# Mutating a nanobody against a bacterial dehydratase

The target is a putative pterin-4-alpha-carbinolamine dehydratase from bacteria.

Target sequence: MEKHSAEKALMLMGSLNPNWRLNESATQITRRFEFADYHRTMAFVNAAAWVAHCEDHHPMMTHNYNYCEVSFWTHAIGGLSDNDFICAAKIDQVFDQQIPAEGVACAVA

Starting nanobody, numbered sequentially along the chain: QLQLVESGGGLVQAGGSMRLSCAASRNIEFNIVGWHRQAPGKQRELVAKIIITATTYADSVKGRFTISRDNTKNTVYLQMNSLKVEDTAVYYCAAAEKYGTWAYWGQGTQVTVSS

The predicted pose of the binder on its target:
């Protein structure tokens, strides 16, 4: 697993939604997602958590009732790998499709 | 399971062009996909890689080869221009999953560049 240079990281940022931002050291990418209410925020958080589980690659997530900030980096290399960008792109897809947590119904006892 | 099938190889004269296709059995939008080649008696080498929309190339093919992806057809292409005899090889399409390991491989397609 290879750590990217700043130049490579900037190139890969072009594959993502323009709201992703690279930190100064080019070791972390972050995007803030905003929502109308708690239900939509938590549906996104749960879907993002499922993506992270399936990828075995876990972001930092900070959220409240109407936003979620998601950050990716690869801890083992102290920076960014291809997988950080793949996971970020999957998170973009979750948000763009407004994928609900259909497997978790509100009516479940 | 992911199956990859290459097509488009054959005989071409030096200076010519050829387009290879790699058809996937399912959506590969979020897979890292690479074209590799292996000339007789040589090690397999990566020549082009696409990550989402970002592309990278081996120095030996930069400016001559272009990797692209059509996610509606689950297909990745390699456009090869200004072909040289040294480009003669079996070309393999490969896909990686998490951790960057090339986990899935096609059976290859022969490209022969004649002088």
């Amino acid at each position: 697993m290879e750590k990217h240079s700043a130049e490579k990281a900037l190139m890969l940022m072009g594959s993502l939604n323009p709201n992703w931002r690279l930190n100064e050291s080019a070791t972390q990418i972050t995007r803030r997602f905003e929502f109308a209410d708690y239900h939509r925020t938590m549906a996104f958080v749960n879907a993002a958590a499922w993506v992270a589980h399936c990828e075995d690659h876990h972001p930092m997530m900070t959220h409240n009732y109407n936003y979620c900030e998601v950050s990716f980096w690869t801890h083992a290399i102290g920076g960014l790998s291809d997988n950080d960008f793949i996971c970020a792109a999957k998170i973009d897809q979750v948000f763009d499709q407004q994928i609900p947590a259909e497997g978790v119904a509100c009516a479940v006892a | 399971q992911l199956q990859l099938v290459e097509s488009g190889g054959g005989l071409v004269q030096a200076g010519g062009s050829m387009r290879l296709s790699c058809a996937a059995s399912r959506n590969i939008e979020f897979n890292i996909v690479g074209w590799h080649r292996q000339a007789p008696g040589k090690q397999r080498e990566l020549v082009a890689k696409i990550i989402i929309t970002a592309t990278t190339y081996a120095d030996s093919v930069k400016g001559r080869f272009t990797i692209s992806r059509d996610n509606t057809k689950n297909t990745v292409y390699l456009q090869m221009n200004s072909l040289k005899v040294e480009d003669t090889a079996v070309y393999y399409c490969a896909a990686a999953e998490k951790y960057g390991t090339w986990a899935y491989w096609g059976q290859g397609t022969q490209v022969t560049v004649s002088s």

Every structure and binding outcome here is predicted by computation, and none is measured.

## Contacts across the CDR loops

The first variant combines I52W in the binder's CDR2 with K98L in CDR3. I52 rests against target S15, I86 and A89, while K98 hydrogen-bonds to the backbone of target C54 and lies against target E55. There is reason to expect that the pair makes binding much weaker. The variant cannot be placed on the target with confidence, and the two mutations' effects cannot be separated here. The starting nanobody remains the parent sequence, the best design so far and the basis for the next variant.

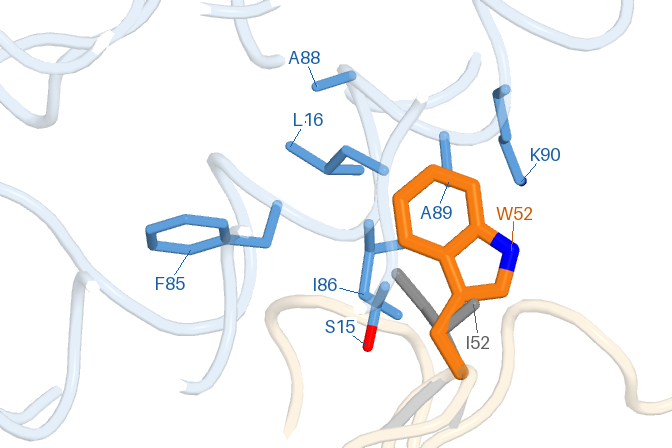
I52W is laid onto the parent's pose near target S15, I86 and A89, with the old side chain gray, the new one orange and target residues blue. Dashes in these pictures mark polar contacts in a single prediction; the discussion ignores those that don't recur across predictions.

Next comes F30Y with K98N. Binder F30, in CDR1, sits against target A89, K90 and Q93, while binder K98 meets target C54 and E55. The predicted consequence is greatly weakened binding. No reliable pose emerges to show whether the added hydroxyl, the shorter neutral side chain or both are responsible.

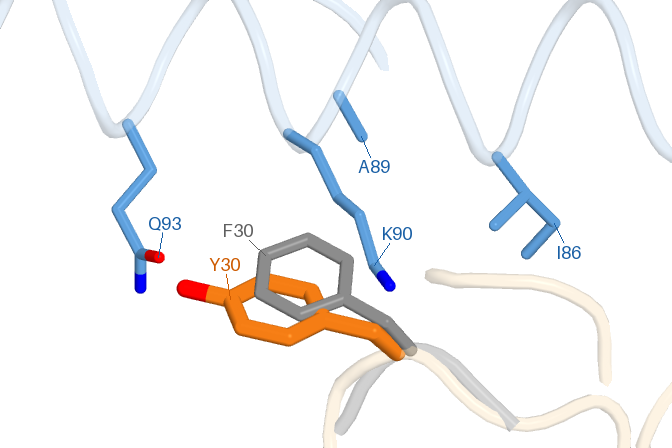
F30Y is laid onto the parent's pose beside target A89, K90 and Q93.

F30Y is now paired with K49I. Binder F30 touches the target helix bearing A89, and binder K49 forms a salt bridge with target D82 while lying near the like charge of target K8. Applied to the parent sequence, these mutations are predicted to strongly disfavor binding. The binder's placement is uncertain. Isoleucine cannot make the salt bridge, a plausible cost, but F30Y may also contribute.

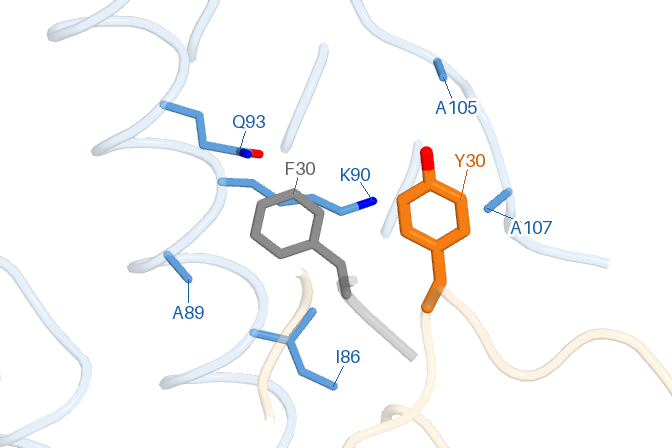
F30Y is shown with target I86, A89, K90 and Q93.

I52M alone changes the binder side chain that touches target S15, I86 and A89. The computed binding call is a loss. Methionine still reaches target S15 and A89, and trades I86 for F85. That exchange does not clearly explain the result, though a long, flexible side chain may cost more to hold in place than a branched one.

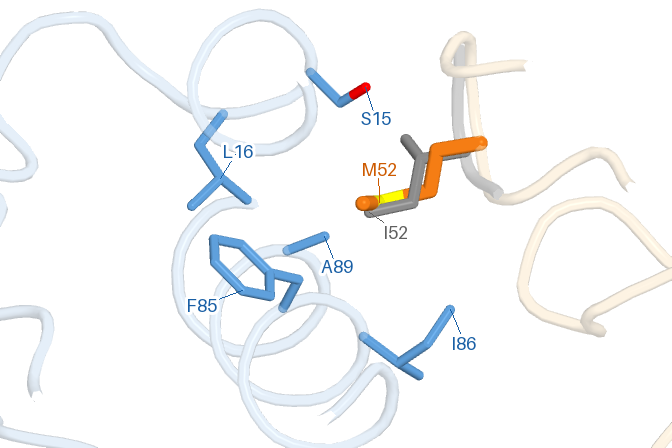
I52M is shown among target S15, F85, I86 and A89.

K98L on its own replaces the binder lysine that contacts target C54 and E55. This variant's predicted grip on the target is far looser than before. It has no dependable pose, but a hydrophobic side chain may be poorly suited to the acidic surroundings of target E55 and D56. K98L could account for the first variant's result, which therefore says little about I52W.

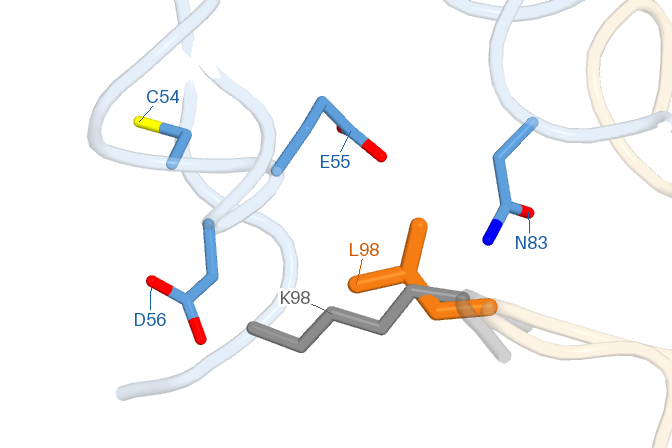
K98L is shown beside target C54, E55 and D56.

Another variant joins T53S to K98N. Binder T53 hydrogen-bonds to target S15 through both backbone and side chain, and binder K98 bonds to the backbone of target C54. This form of the binder is expected to grip the target less tightly. S53 keeps a hydrogen bond to target S15 but loses the backbone one, while N98 bonds to the backbone and side chain of target E55. Threonine's methyl group may help shape the loop, although either mutation could carry the cost.

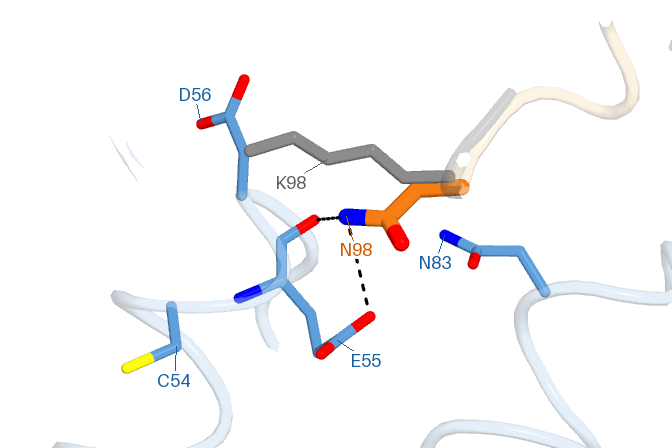
K98N is shown with target C54, E55, D56 and N83.

## The helical surface around target I86

I51D alters a binder residue that nestles against target L12, D82 and I86 and makes a backbone hydrogen bond to target S15. There is reason to expect much weaker binding. No trustworthy pose is found. Aspartate would put a negative charge beside two hydrophobic residues and the acidic target D82, probably a poor match on both counts.

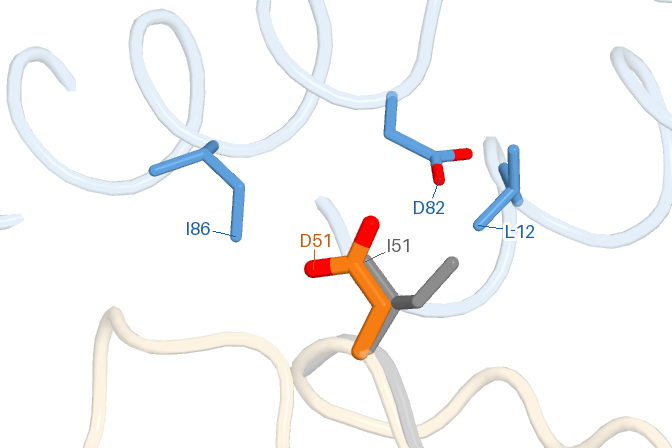
I51D is laid onto the parent's pose among target L12, D82 and I86.

I51R puts the opposite charge in the same place, together with T56E. Binder I51 contacts target L12, D82 and I86, whereas binder T56 only grazes target K8 and M11. The modelled consequence is severely weakened binding, and the complex has no confident arrangement. Arginine may be too large and polar for the site, though this variant does not isolate it.

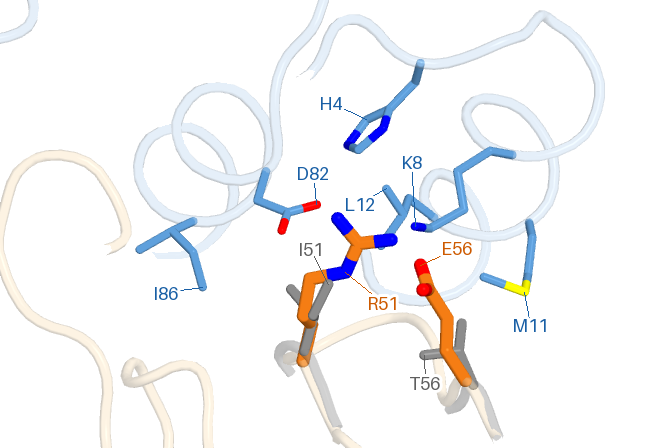
I51R and T56E are laid onto the parent's pose near target K8, M11, L12, D82 and I86.

E29S and I51L come next. Binder E29 brushes target Q93, and binder I51 sits against target L12, D82 and I86. In the prediction, applying both to the parent sequence heavily disfavors binding. S29 makes no lasting contact, and L51 keeps the same packing partners without the backbone bond to target S15. These small changes do not readily explain so large a drop. Leucine's different branching may fit poorly, or the binder's glutamate may matter indirectly.

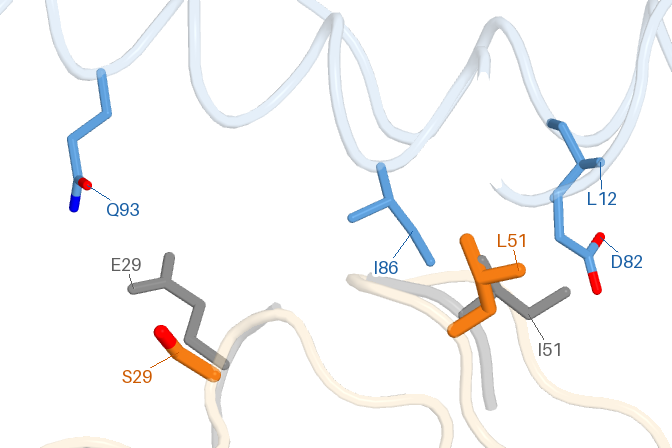
I51L and E29S are shown with target L12, D82, I86 and Q93.

F30V replaces the binder ring that lies on target A89, K90 and Q93. The predicted binding call is a large loss. The variant settles into no reliable pose. Valine is also hydrophobic, so the likely issue is that it lacks the reach and broad face of phenylalanine.

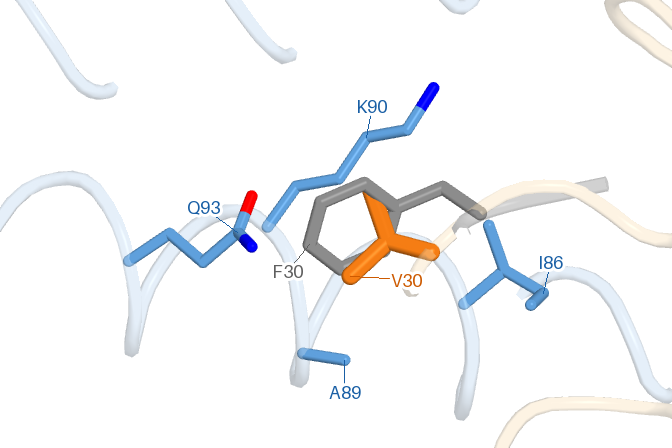
F30V is shown against target I86, A89, K90 and Q93.

I52L is combined with T56E. Binder I52 touches target S15, I86 and A89, and binder T56 makes only glancing contact with target K8 and M11. This variant's modelled grip is tighter than before, and it becomes the parent sequence. L52 rests on target S15, F85 and A89, and E56 forms a salt bridge with target K8, although binder K98 loses its bond to target C54. The new charge pair is a plausible source of the gain, as is leucine's shape, but neither is tested alone. T56E's presence here also points to I51R as the likelier problem in the earlier pairing.

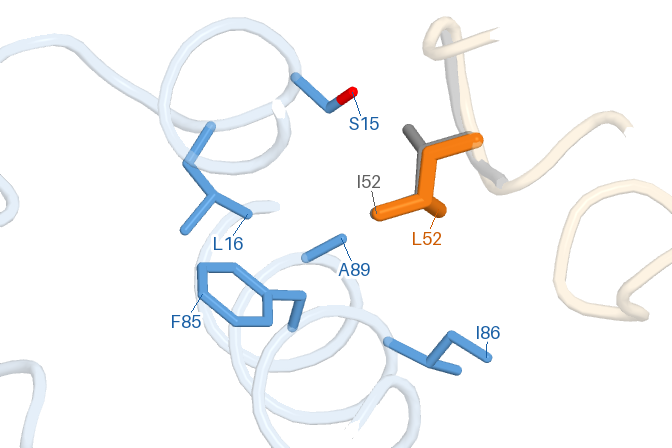
I52L is shown among target S15, F85, I86 and A89.

On this new parent, I51V trims one carbon from the binder side chain facing target L12, D82 and I86. The I51V form is predicted to grip the target more tightly, so the parent sequence now carries I51V, I52L and T56E. Valine keeps the same partners, and binder K98 regains its bond to the backbone of target C54. Like isoleucine, valine branches next to the backbone, so it may preserve the local shape while letting the surfaces settle together more easily.

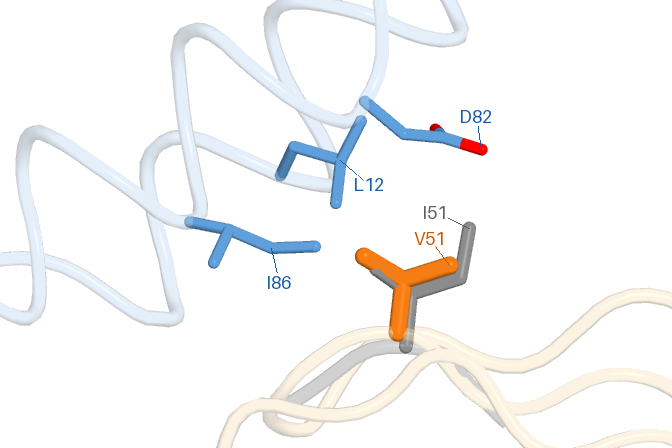
I51V is shown with target L12, D82 and I86.

L52K changes the binder leucine that, in the current parent, contacts target S15, F85, I86 and A89. There is reason to expect that this makes binding far weaker. Lysine still touches target S15 and A89 but leaves F85 and I86. A charged, flexible side chain probably suits this largely hydrophobic patch poorly.

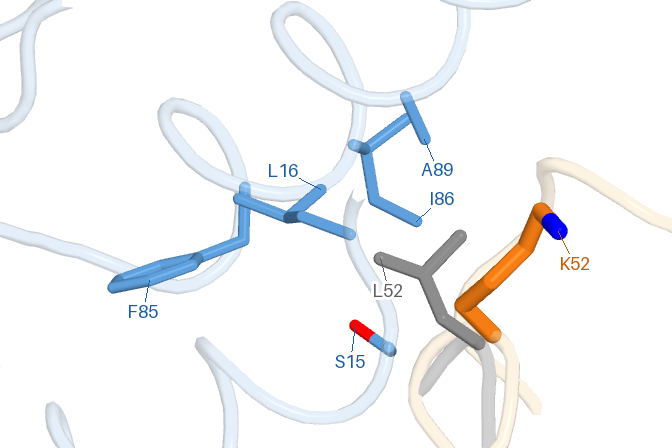
L52K is shown near target S15, F85, I86 and A89.

## Polar contacts and their neighbors

K98G removes the binder side chain that bonds to target C54 and leans on target E55. The predicted consequence is roughly preserved binding, and the parent sequence is kept. G98 only skims target N83 and I86, binder Y99 loses its hydrogen bond to target D56, and binder F30 gains contact with target I86. The lysine's contacts thus seem dispensable, perhaps offset by the new packing. This suggests that K98L suffers mainly from what leucine adds, though the two variants have different parents.

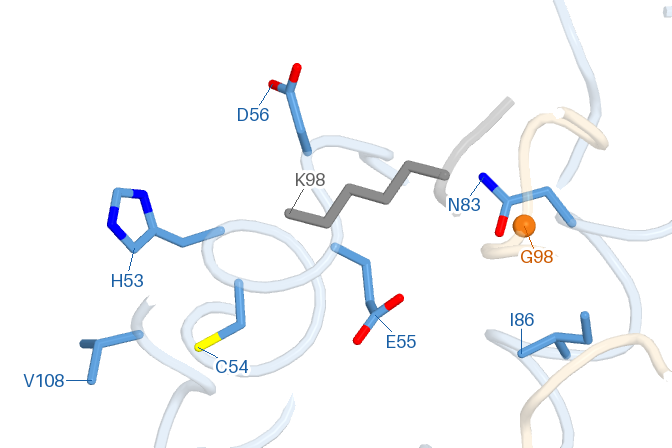
K98G is shown with target C54, E55, D56, N83 and I86.

K49R is tried with L52H. Binder K49 pairs with target D82 near target K8, and binder L52 covers target S15, F85, I86 and A89. Applied to the parent sequence, the pair is computed to disfavor binding. R49 keeps both the salt bridge and the nearby like charge. H52 bonds to the backbone of target S15 and touches A89, but leaves F85 and I86. Binder E56 gains contact with target M11, while binder V51 loses target D82 and binder T53 loses its bonds to target S15. Histidine may be shifting the loop, although arginine's part cannot be excluded.

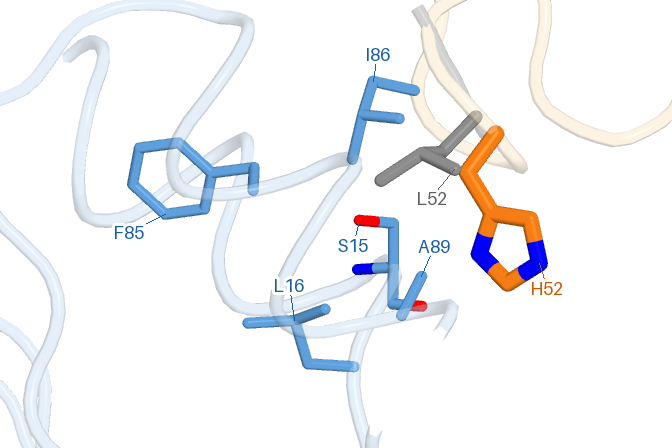
L52H is shown beside target S15, F85, I86 and A89.

T55K changes a binder residue that scarcely reaches target M11. The predicted binding call is essentially no change, and the mutation is not carried forward. Lysine makes the same faint contact, probably because this position lies at the margin of the interface.

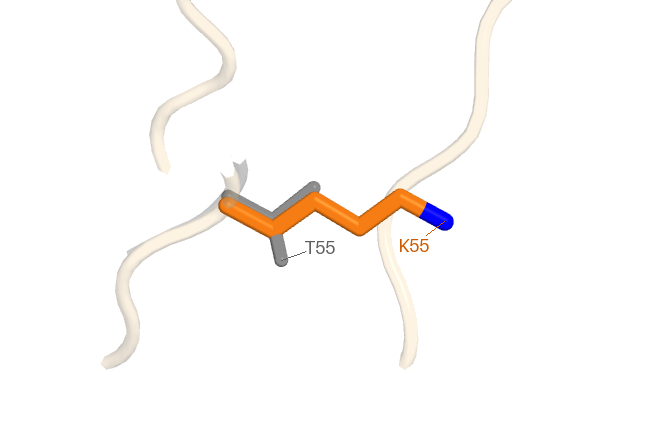
T55K is shown with no target residue close enough to be drawn.

I32L moves the branch point of a binder CDR1 side chain that presses on target D82 and I86. The variant's expected grip is looser than before. L32 retains only a light touch on target D82. Elsewhere, binder K49 loses its salt bridge, binder V51 loses target L12, and binder L52 loses target I86. Isoleucine's shape appears to help seat the neighboring CDR2 residues.

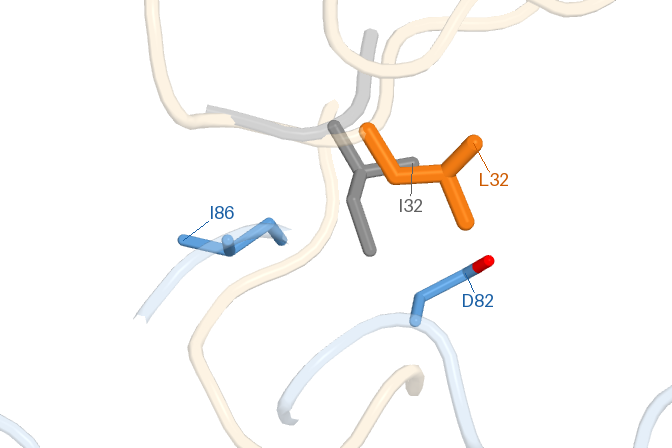
I32L is shown with target D82 and I86.

L52W and T53H enlarge adjacent binder residues. L52 lies on target S15, F85, I86 and A89, and T53 hydrogen-bonds to target S15. This form of the binder is predicted to grip the target much less tightly. W52 bonds to the backbone of target S15 and touches S15 and A89, but not F85 or I86. H53 meets target S15 without hydrogen bonding. Binder A54 also loses target M11, and binder E56 comes near the like charge of target D82. The added bulk probably displaces CDR2, with each mutation's share unknown.

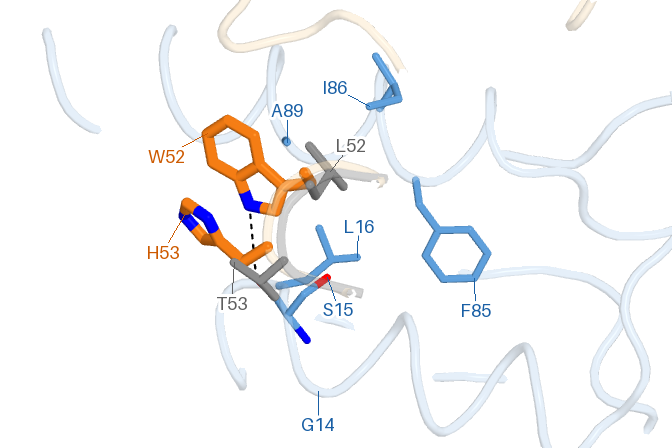
L52W and T53H are shown near target G14, S15, F85, I86 and A89.

## The interface as a whole

The best design carries I51V, I52L and T56E. It is predicted to bind far better than the starting nanobody, with moderate confidence in the modelled interface.

Final sequence: QLQLVESGGGLVQAGGSMRLSCAASRNIEFNIVGWHRQAPGKQRELVAKIVLTATEYADSVKGRFTISRDNTKNTVYLQMNSLKVEDTAVYYCAAAEKYGTWAYWGQGTQVTVSS

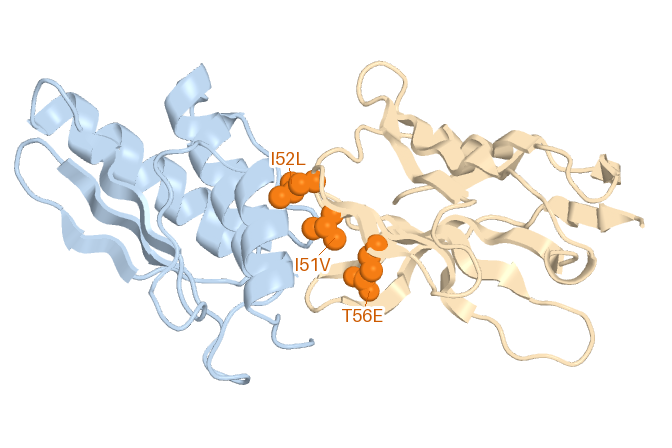
The whole final complex is shown with the target pale blue, the binder pale orange and the side chains of I51V, I52L and T56E as orange spheres.

The predictions favor a binder that covers the target's helical surface at L12, F85, I86 and A89 with closely fitted hydrophobic side chains. On the binder, that means phenylalanine at 30, isoleucine at 32, a small branched valine at 51 and leucine at 52. Around this core, the favored design has T53 hydrogen-bonding to target S15, K49 pairing with target D82 and E56 pairing with target K8, though L52 and E56 earn their gain only as a pair. Binder positions 55 and 98 allow some freedom, accepting lysine and glycine respectively.

The predictions disfavor charge at binder positions 51 and 52, shrinking F30 to valine, and leucine at 32 or 98. Variants with rings at 52 or 53, or tyrosine at 30, also fare poorly, although each carries a second mutation. Against this target, a new hydrogen bond does not appear to repay disturbed hydrophobic packing.